Designing a minibinder against a cysteine desulfurase

The target is a cysteine desulfurase from Lactobacillaceae, possibly one domain of it: MAYGQKAKLQGDTRTFELSPEIKRYSLRDVGFVESKGGKFTLERSLDPNSPYNQGFKFKMTVTSALDGFKMVTTTANGIKEVNVFKGNNAETHIEQLNYILKDLMDHNIIVEE

The starting binder is: GEPVLSEKEKRKALEEFGSEAFEAEAKEYAKKKGGYSVSDRAVDNFVDRLEMKMDKRNIRTRSEIEAFARREARKVFANAQ

Predicted complex (target, then binder):
Amino acid sequence: MAYGQKAKLQGDTRTFELSPEIKRYSLRDVGFVESKGGKFTLERSLDPNSPYNQGFKFKMTVTSALDGFKMVTTTANGIKEVNVFKGNNAETHIEQLNYILKDLMDHNIIVEE
Amino acid sequence: GEPVLSEKEKRKALEEFGSEAFEAEAKEYAKKKGGYSVSDRAVDNFVDRLEMKMDKRNIRTRSEIEAFARREARKVFANAQ
């Protein structure tokens, strides 16, 4: 999957764009980790009460030049992309996802289209 | 011995071998578990996780990256039930 200026999660109606105001310190403040290749990665649980990190995960990666990004929601082990807007725990997953996305927007990392 | 790869070469090899290993294990997993299919986003997520793991290890050559990618893919799918 290629990096882009826009991203949309499986099953979401919203499209997000990388903020033109994005800064490295903001990425670090939210909790992104920088790789040796220079890209920034954030991974967060969508299941607040899940023991042993067994719930769904939100993952976002930003290029080292801060000029592209991608997002995905997956099972905990990462083998399957999931539609977090459906299923028995969708309300909980959506609440956690929206909190994460709001935090990213509040730190000028992404904007909603 | 094999050449020591640059960081750029390691990432390219990791993407190649990581994608290949994940897809191979996914195919075998799908034969055993109905309703599973691999997605590009899941492959990409695996490769990104693999890069973070490689950063913590002394993996330097193409063959080492291939072996690492295969071991990690087998581990992930073995644990998936």
């Amino acid at each position: 999957m290629a990096y882009g200026q826009k991203a949309k999660l499986q099953g979401d109606t919203r499209t997000f764009e990388l903020s033109p105001e994005i800064k490295r310190y903001s990425l670090r403040d939210v909790g992104f980790v920088e790789s040796k290749g220079g890209k920034f990665t954030l991974e967060r649980s969508l299941d607040p009460n899940s023991p042993y990190n067994q719930g769904f995960k939100f993952k976002m990666t930003v290029t080292s030049a801060l000029d592209g990004f991608k997002m995905v929601t997956t099972t905990a082990n990462g083998i399957k992309e999931v539609n977090v807007f459906k299923g028995n725990n969708a309300e909980t997953h959506i609440e956690q996802l929206n909190y994460i996305l709001k935090d990213l927007m509040d730190h000028n990392i992404i904007v909603e289209e | 011995g094999e050449p020591v790869l640059s960081e750029k070469e390691k990432r390219k090899a990791l993407e190649e071998f990581g994608s290949e290993a994940f897809e191979a294990e996914a195919k075998e997993y799908a034969k055993k578990k109905g309703g599973y299919s691999v997605s590009d986003r899941a492959v990409d997520n695996f490769v990104d996780r693999l890069e973070m793991k490689m950063d913590k290890r002394n993996i330097r050559t193409r063959s080492e990256i291939e072996a690492f990618a295969r071991r990690e893919a087998r581990k992930v799918f073995a644990n998936a039930q």

All structures and effects on binding here are a model's predictions, presumably reasonable but never measured.

With the starting binder as the reference, what does D55E in its second helix do?

Result: The mutation is expected to hurt badly. D55 rests against target K36 and makes backbone hydrogen bonds with it, whereas the variant has no reliable placement. Glutamate keeps the charge, so its extra length may be the problem.

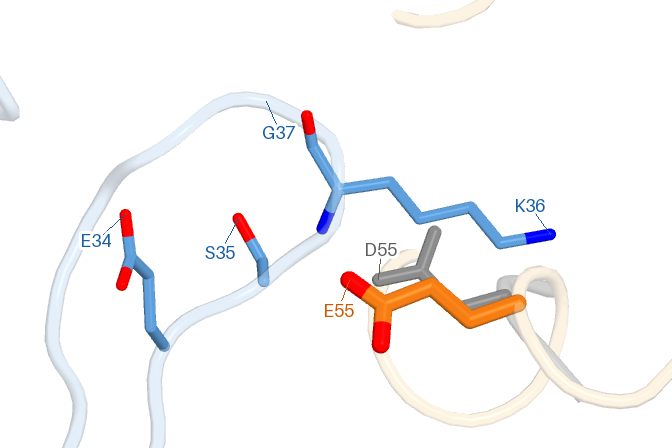
D55E laid onto the reference pose near target S35, K36 and G37, with the old side chain gray, the new one orange and target residues blue. Dashes in these pictures mark polar contacts in a single prediction; a bond that most other predictions lack is treated as absent in the text.

What happens with D44A, also in the second helix?

Result: This variant is expected to hurt greatly. D44 touches target M1 and forms a salt bridge with target K70. Alanine cannot pair with a charge, which may be why this version of the binder no longer docks convincingly.

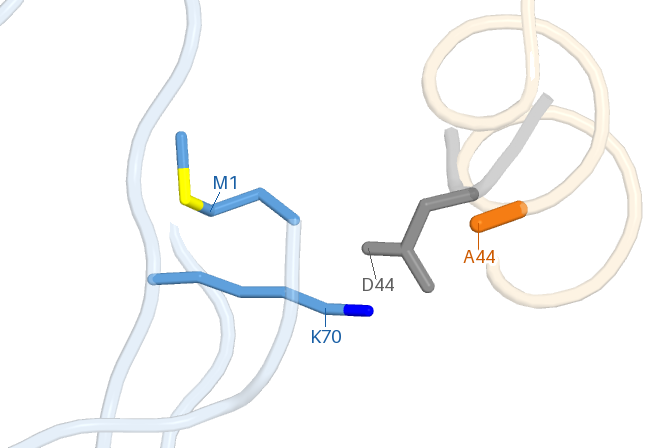
D44A beside target M1 and K70.

How does the neighboring mutation N45D fare?

Result: It is expected to hurt severely. N45 hydrogen bonds to target K59 and lies against V72; with aspartate, the binding mode becomes uncertain. An acid near a lysine looks reasonable, so the contacts do not explain the loss.

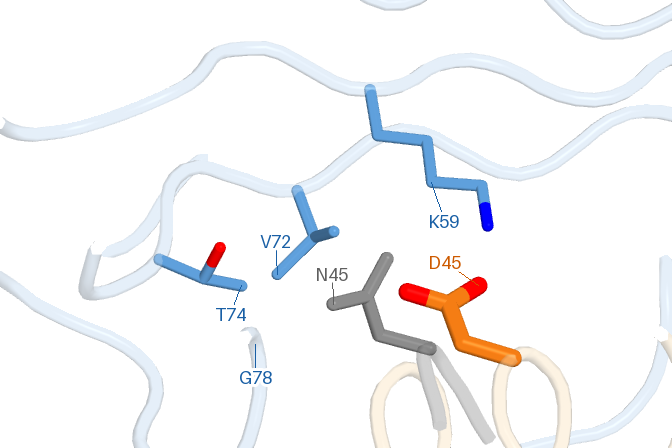
N45D near target K59 and V72.

What does F77I do in the binder's third helix?

Result: The change is expected to hurt a great deal. F77 joins binder F22, Y29 and Y36 around target I79, and the variant cannot be placed with confidence. A smaller, branched side chain may leave this aromatic cradle incomplete.

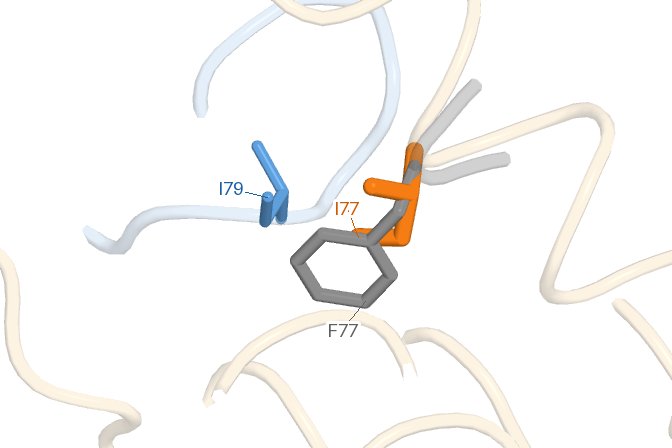
F77I next to target I79.

What about A42S/D55K, toward opposite ends of the second helix?

Result: Together they are expected to hurt badly. A42 touches target K80 and D55 holds target K36, but the variant finds no dependable pose. Binder K55 might repel K36, although neither mutation can be blamed alone.

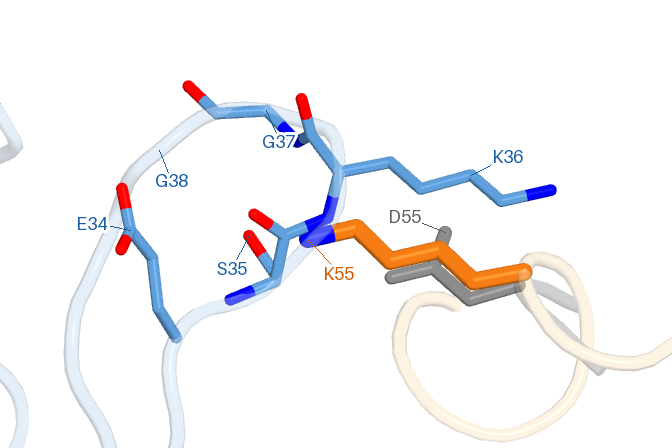
D55K laid onto the reference pose near target S35, K36 and G37.

How does A42V compare with the reference?

Result: It is expected to help greatly, and this variant becomes the reference. Alanine touches only target K80, while valine reaches I79, K80 and E81. Its compact, branched side chain probably fills spare room against this loop. Elsewhere, binder D44 stops packing against target K70.

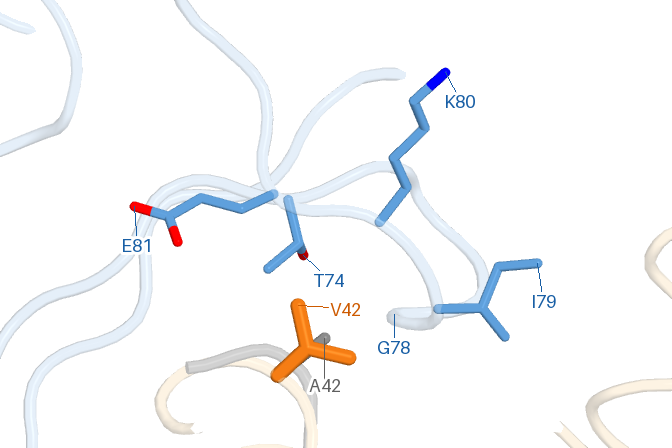
A42V beside target I79, K80 and E81.

What follows from R49E, a charge reversal in the second helix?

Result: The reversal is expected to help, and it joins A42V in the reference. R49 pairs with target E43 and hydrogen bonds to the backbone of A76 and N77, but sits near the positive K59. E49 gives up those bonds and forms a salt bridge with K59. Satisfying that lysine apparently outweighs the new repulsion from E43.

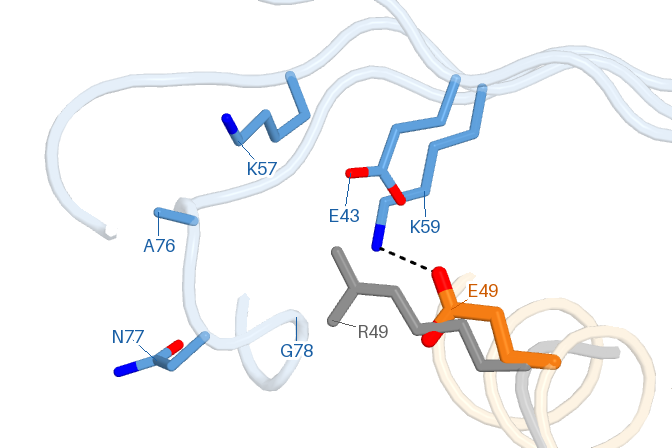
R49E among target E43, K59, A76 and N77.

What is the effect of E51Y, further along that helix?

Result: This mutation is expected to hurt sharply. E51 hydrogen bonds to target S35 and forms a salt bridge with K39. Tyrosine merely leans on target G37, which binder R11 ceases to pack against. The site seems to need the carboxylate's polar interactions more than added bulk.

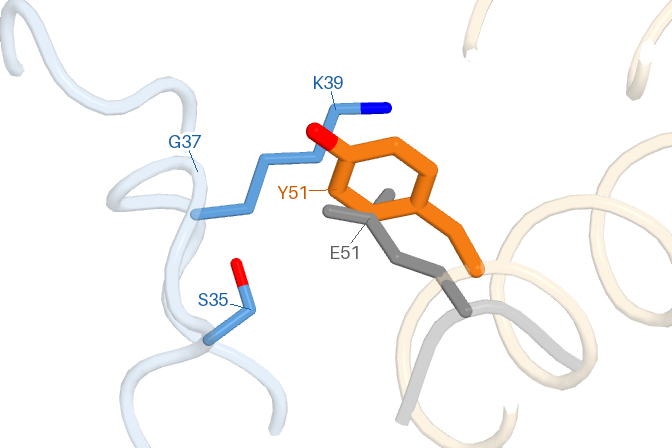
E51Y near target S35, G37 and K39.

What does R41Y do near the start of the second helix?

Result: It is expected to hurt greatly. Tyrosine preserves arginine's packing against target M1, V72 and E81, but loses the salt bridge to E81 and the hydrogen bond to the K8 backbone. Binder S39 also loses its bond to E81. Packing alone appears insufficient here.

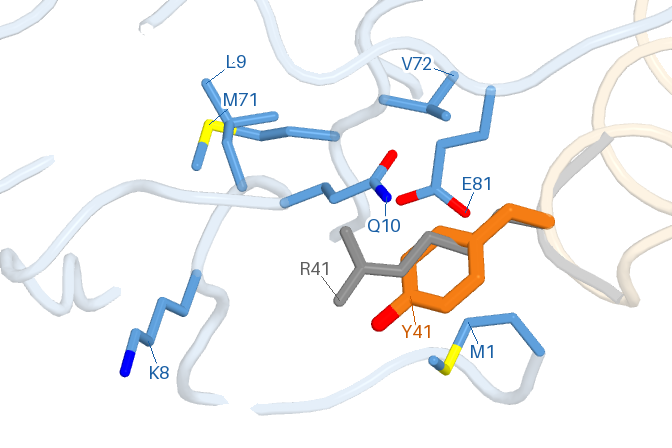
R41Y among target M1, K8, V72 and E81.

How does D44S/A80K, spanning the second and third helices, fare?

Result: The pair is expected to make little difference and is not kept. In this reference, D44 touches target M1 and hydrogen bonds to its backbone. Serine still touches M1 but bonds to target K70 instead. Binder A80 rests on target I79, whereas its lysine replacement finds no steady partner. The two effects cannot be separated.

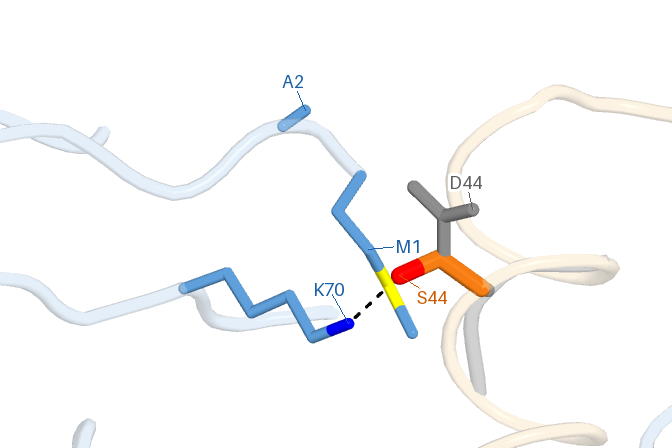
D44S beside target M1, A2 and K70.

What does D44A do now that the reference carries A42V/R49E?

Result: This time it is expected to neither help nor hurt, and D44 stays. Alanine drops the hydrogen bond to the target M1 backbone but keeps the packing. The same mutation is very costly in the starting binder, so the improved interface presumably depends less on this position.

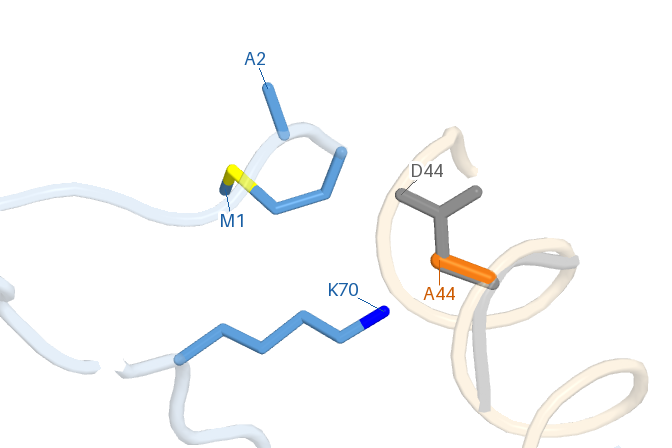
D44A beside target M1, A2 and K70.

What happens with M52Y in the second helix?

Result: The variant is expected to hurt. Methionine lies across target V33 and S35, while tyrosine retains only V33. A flexible chain may follow the surface of this strand better than a rigid ring.

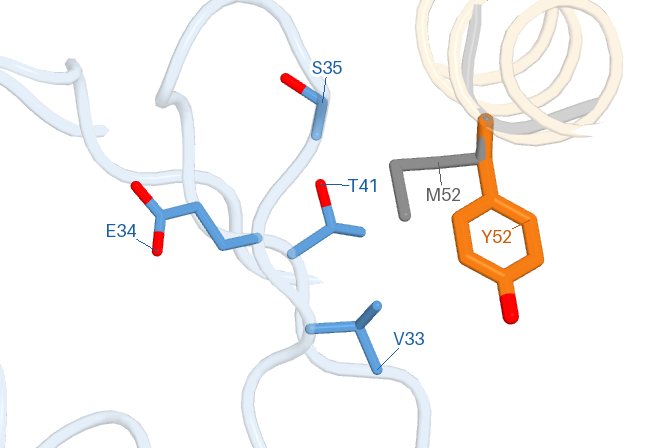
M52Y near target V33 and S35.

What comes of E7Y/N45A, in the first and second helices?

Result: The combination is expected to help, and both mutations enter the reference. E7 only grazes target K36, whereas Y7 lies against K36 and G37 and hydrogen bonds to the G37 backbone. Binder R11 gains a bond to that backbone too, though it approaches the like charge of target K39. A45 loses most of asparagine's contact with target K59 and V72. The new contacts suggest tyrosine drives the gain, but neither mutation is tested alone.

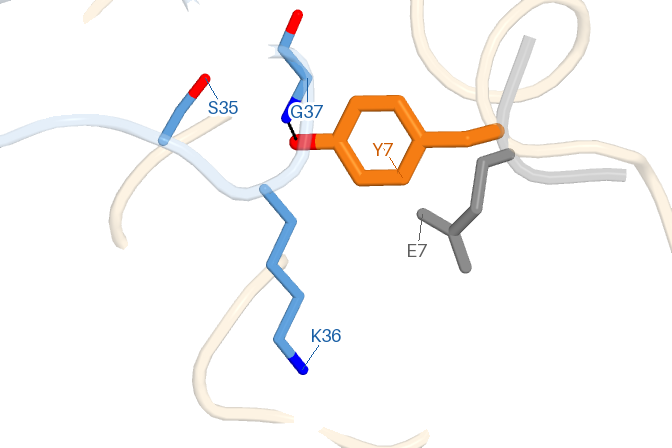
E7Y beside target S35, K36 and G37.

How does the binder respond to V42K in its second helix?

Result: The mutation is expected to hurt severely. Valine's fit against target I79, K80 and E81 gives way to an uncertain pose. Lysine is probably too long for this spot, and its charge may be unwelcome beside target K80.

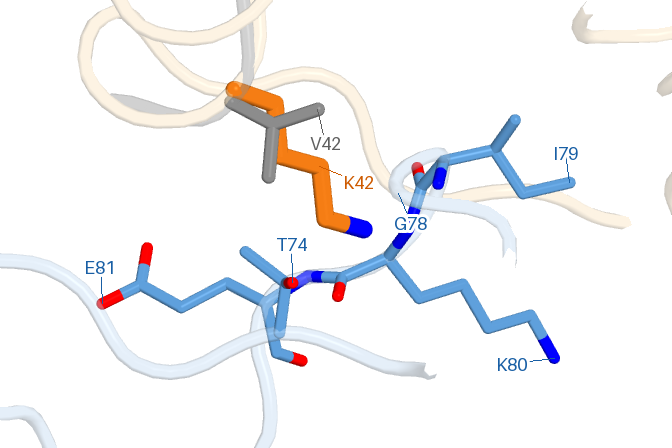
V42K laid onto the reference pose near target I79, K80 and E81.

What does D44S do on its own?

Result: No real change is expected, so the reference stands. Serine keeps contact with target M1 and trades aspartate's hydrogen bond to that backbone for one to target K70. Binder Y36 slips off target K80. The gains and losses seem to balance.

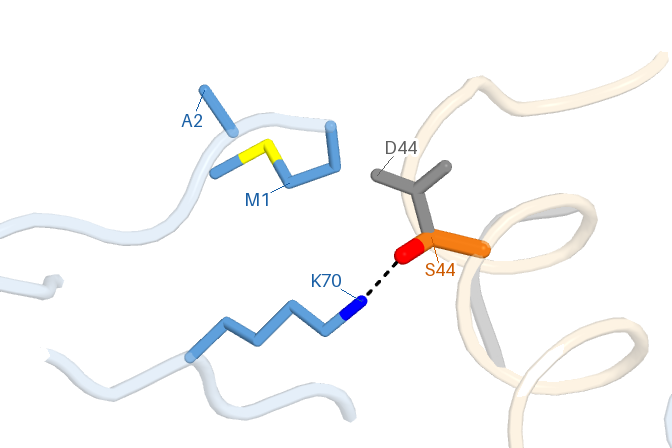
D44S near target M1, A2 and K70.

What about R41W/F77I, in the second and third helices?

Result: This pair is expected to hurt badly. In the reference, R41 bonds to target K8 and E81 while F77 covers I79; the variant has no trustworthy placement. Both may contribute, since F77I and another aromatic at position 41 are each costly in earlier variants.

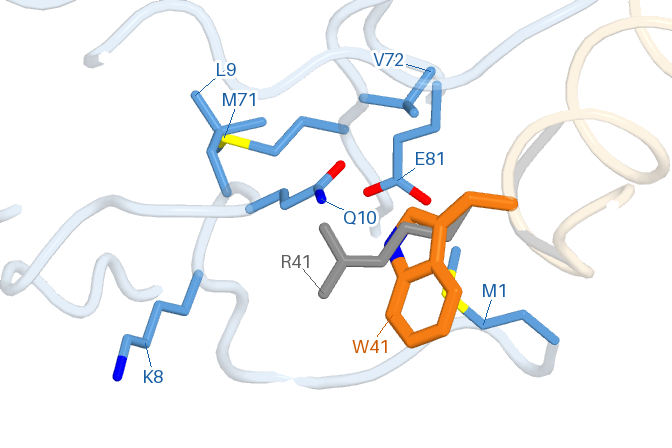
R41W among target M1, K8, V72 and E81.

How does V42L compare with the reference?

Result: Leucine is expected to hurt. It keeps valine's contacts with target I79, K80 and E81 and adds T74, but binder A80 loses touch with target N77. The larger side chain may nudge the surfaces apart, so an extra contact need not mean a better fit.

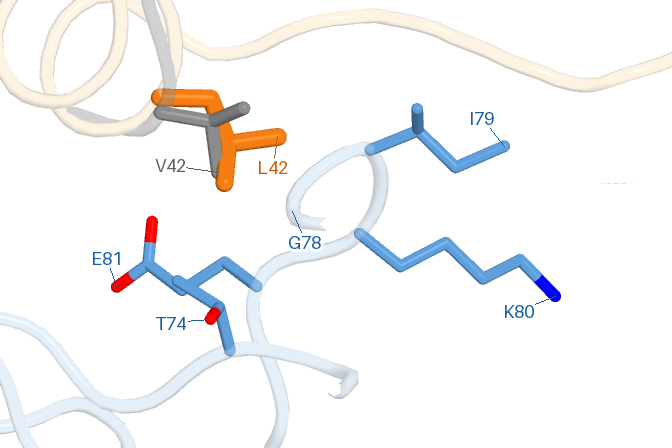
V42L beside target T74, I79, K80 and E81.

What is the effect of R41I in the second helix?

Result: It is expected to hurt. Isoleucine still touches target V72 and E81, but lacks arginine's contact with M1, hydrogen bond to K8 and salt bridge to E81. Binder S39 loses its bond to E81, and binder R11 lets go of target G37. As with tyrosine, the missing polar bonds are a likely cause.

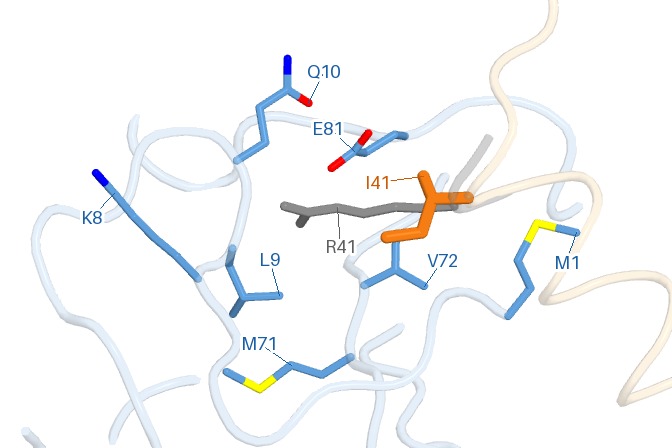
R41I among target M1, K8, V72 and E81.

What does Y7R do in the first helix?

Result: This variant is expected to hurt and is set aside. Arginine only brushes target K36 and G37, without tyrosine's hydrogen bond to the backbone. Binder R11 also loses its hold on G37, while moving away from target K39. This supports the idea that the tyrosine helps seat the first helix on this turn.

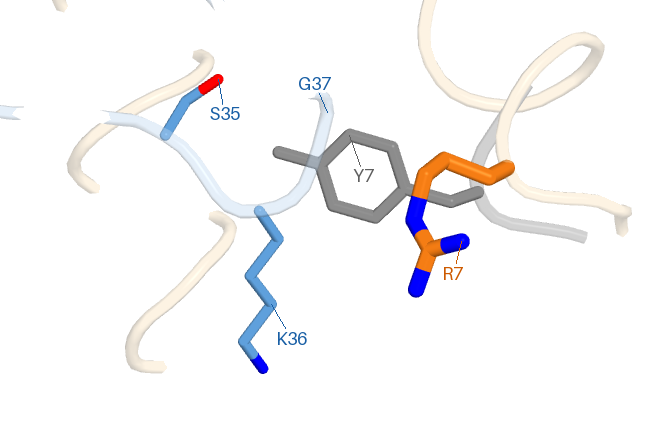
Y7R beside target S35, K36 and G37.

The best design overall carries E7Y/A42V/N45A/R49E, which together are expected to help greatly over the start and give a confidently predicted interface. Its sequence is: GEPVLSYKEKRKALEEFGSEAFEAEAKEYAKKKGGYSVSDRVVDAFVDELEMKMDKRNIRTRSEIEAFARREARKVFANAQ

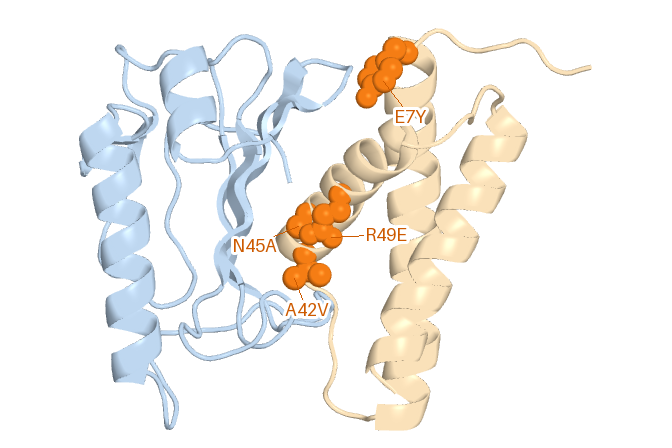
The final complex, with the target pale blue, the binder pale orange and the E7Y/A42V/N45A/R49E side chains as orange spheres.

The predictions favor a binder that grips two parts of this target. At the loop holding target I79, K80 and E81, they favor the binder's aromatic F22, Y29, Y36 and F77 around I79, with a compact valine at position 42. Arginine at 41 supplies both packing and polar bonds to target E81 and the K8 backbone. Along target V33 to K39, they favor tyrosine at binder position 7 supported by R11, glutamate at 51, a flexible methionine at 52 and a short aspartate at 55. Across the second helix, binder D48, E49 and E51 offer negative charge to target K39, K59 and K70.

The predictions argue against leucine or lysine at binder position 42, aromatic or aliphatic replacements for R41, tyrosine at 51 or 52, a longer side chain at 55, isoleucine at 77 and arginine at 7. Position 45 accepts alanine alongside Y7, though aspartate there is costly in the starting binder. Position 44 tolerates small neutral residues once the rest of the interface has improved.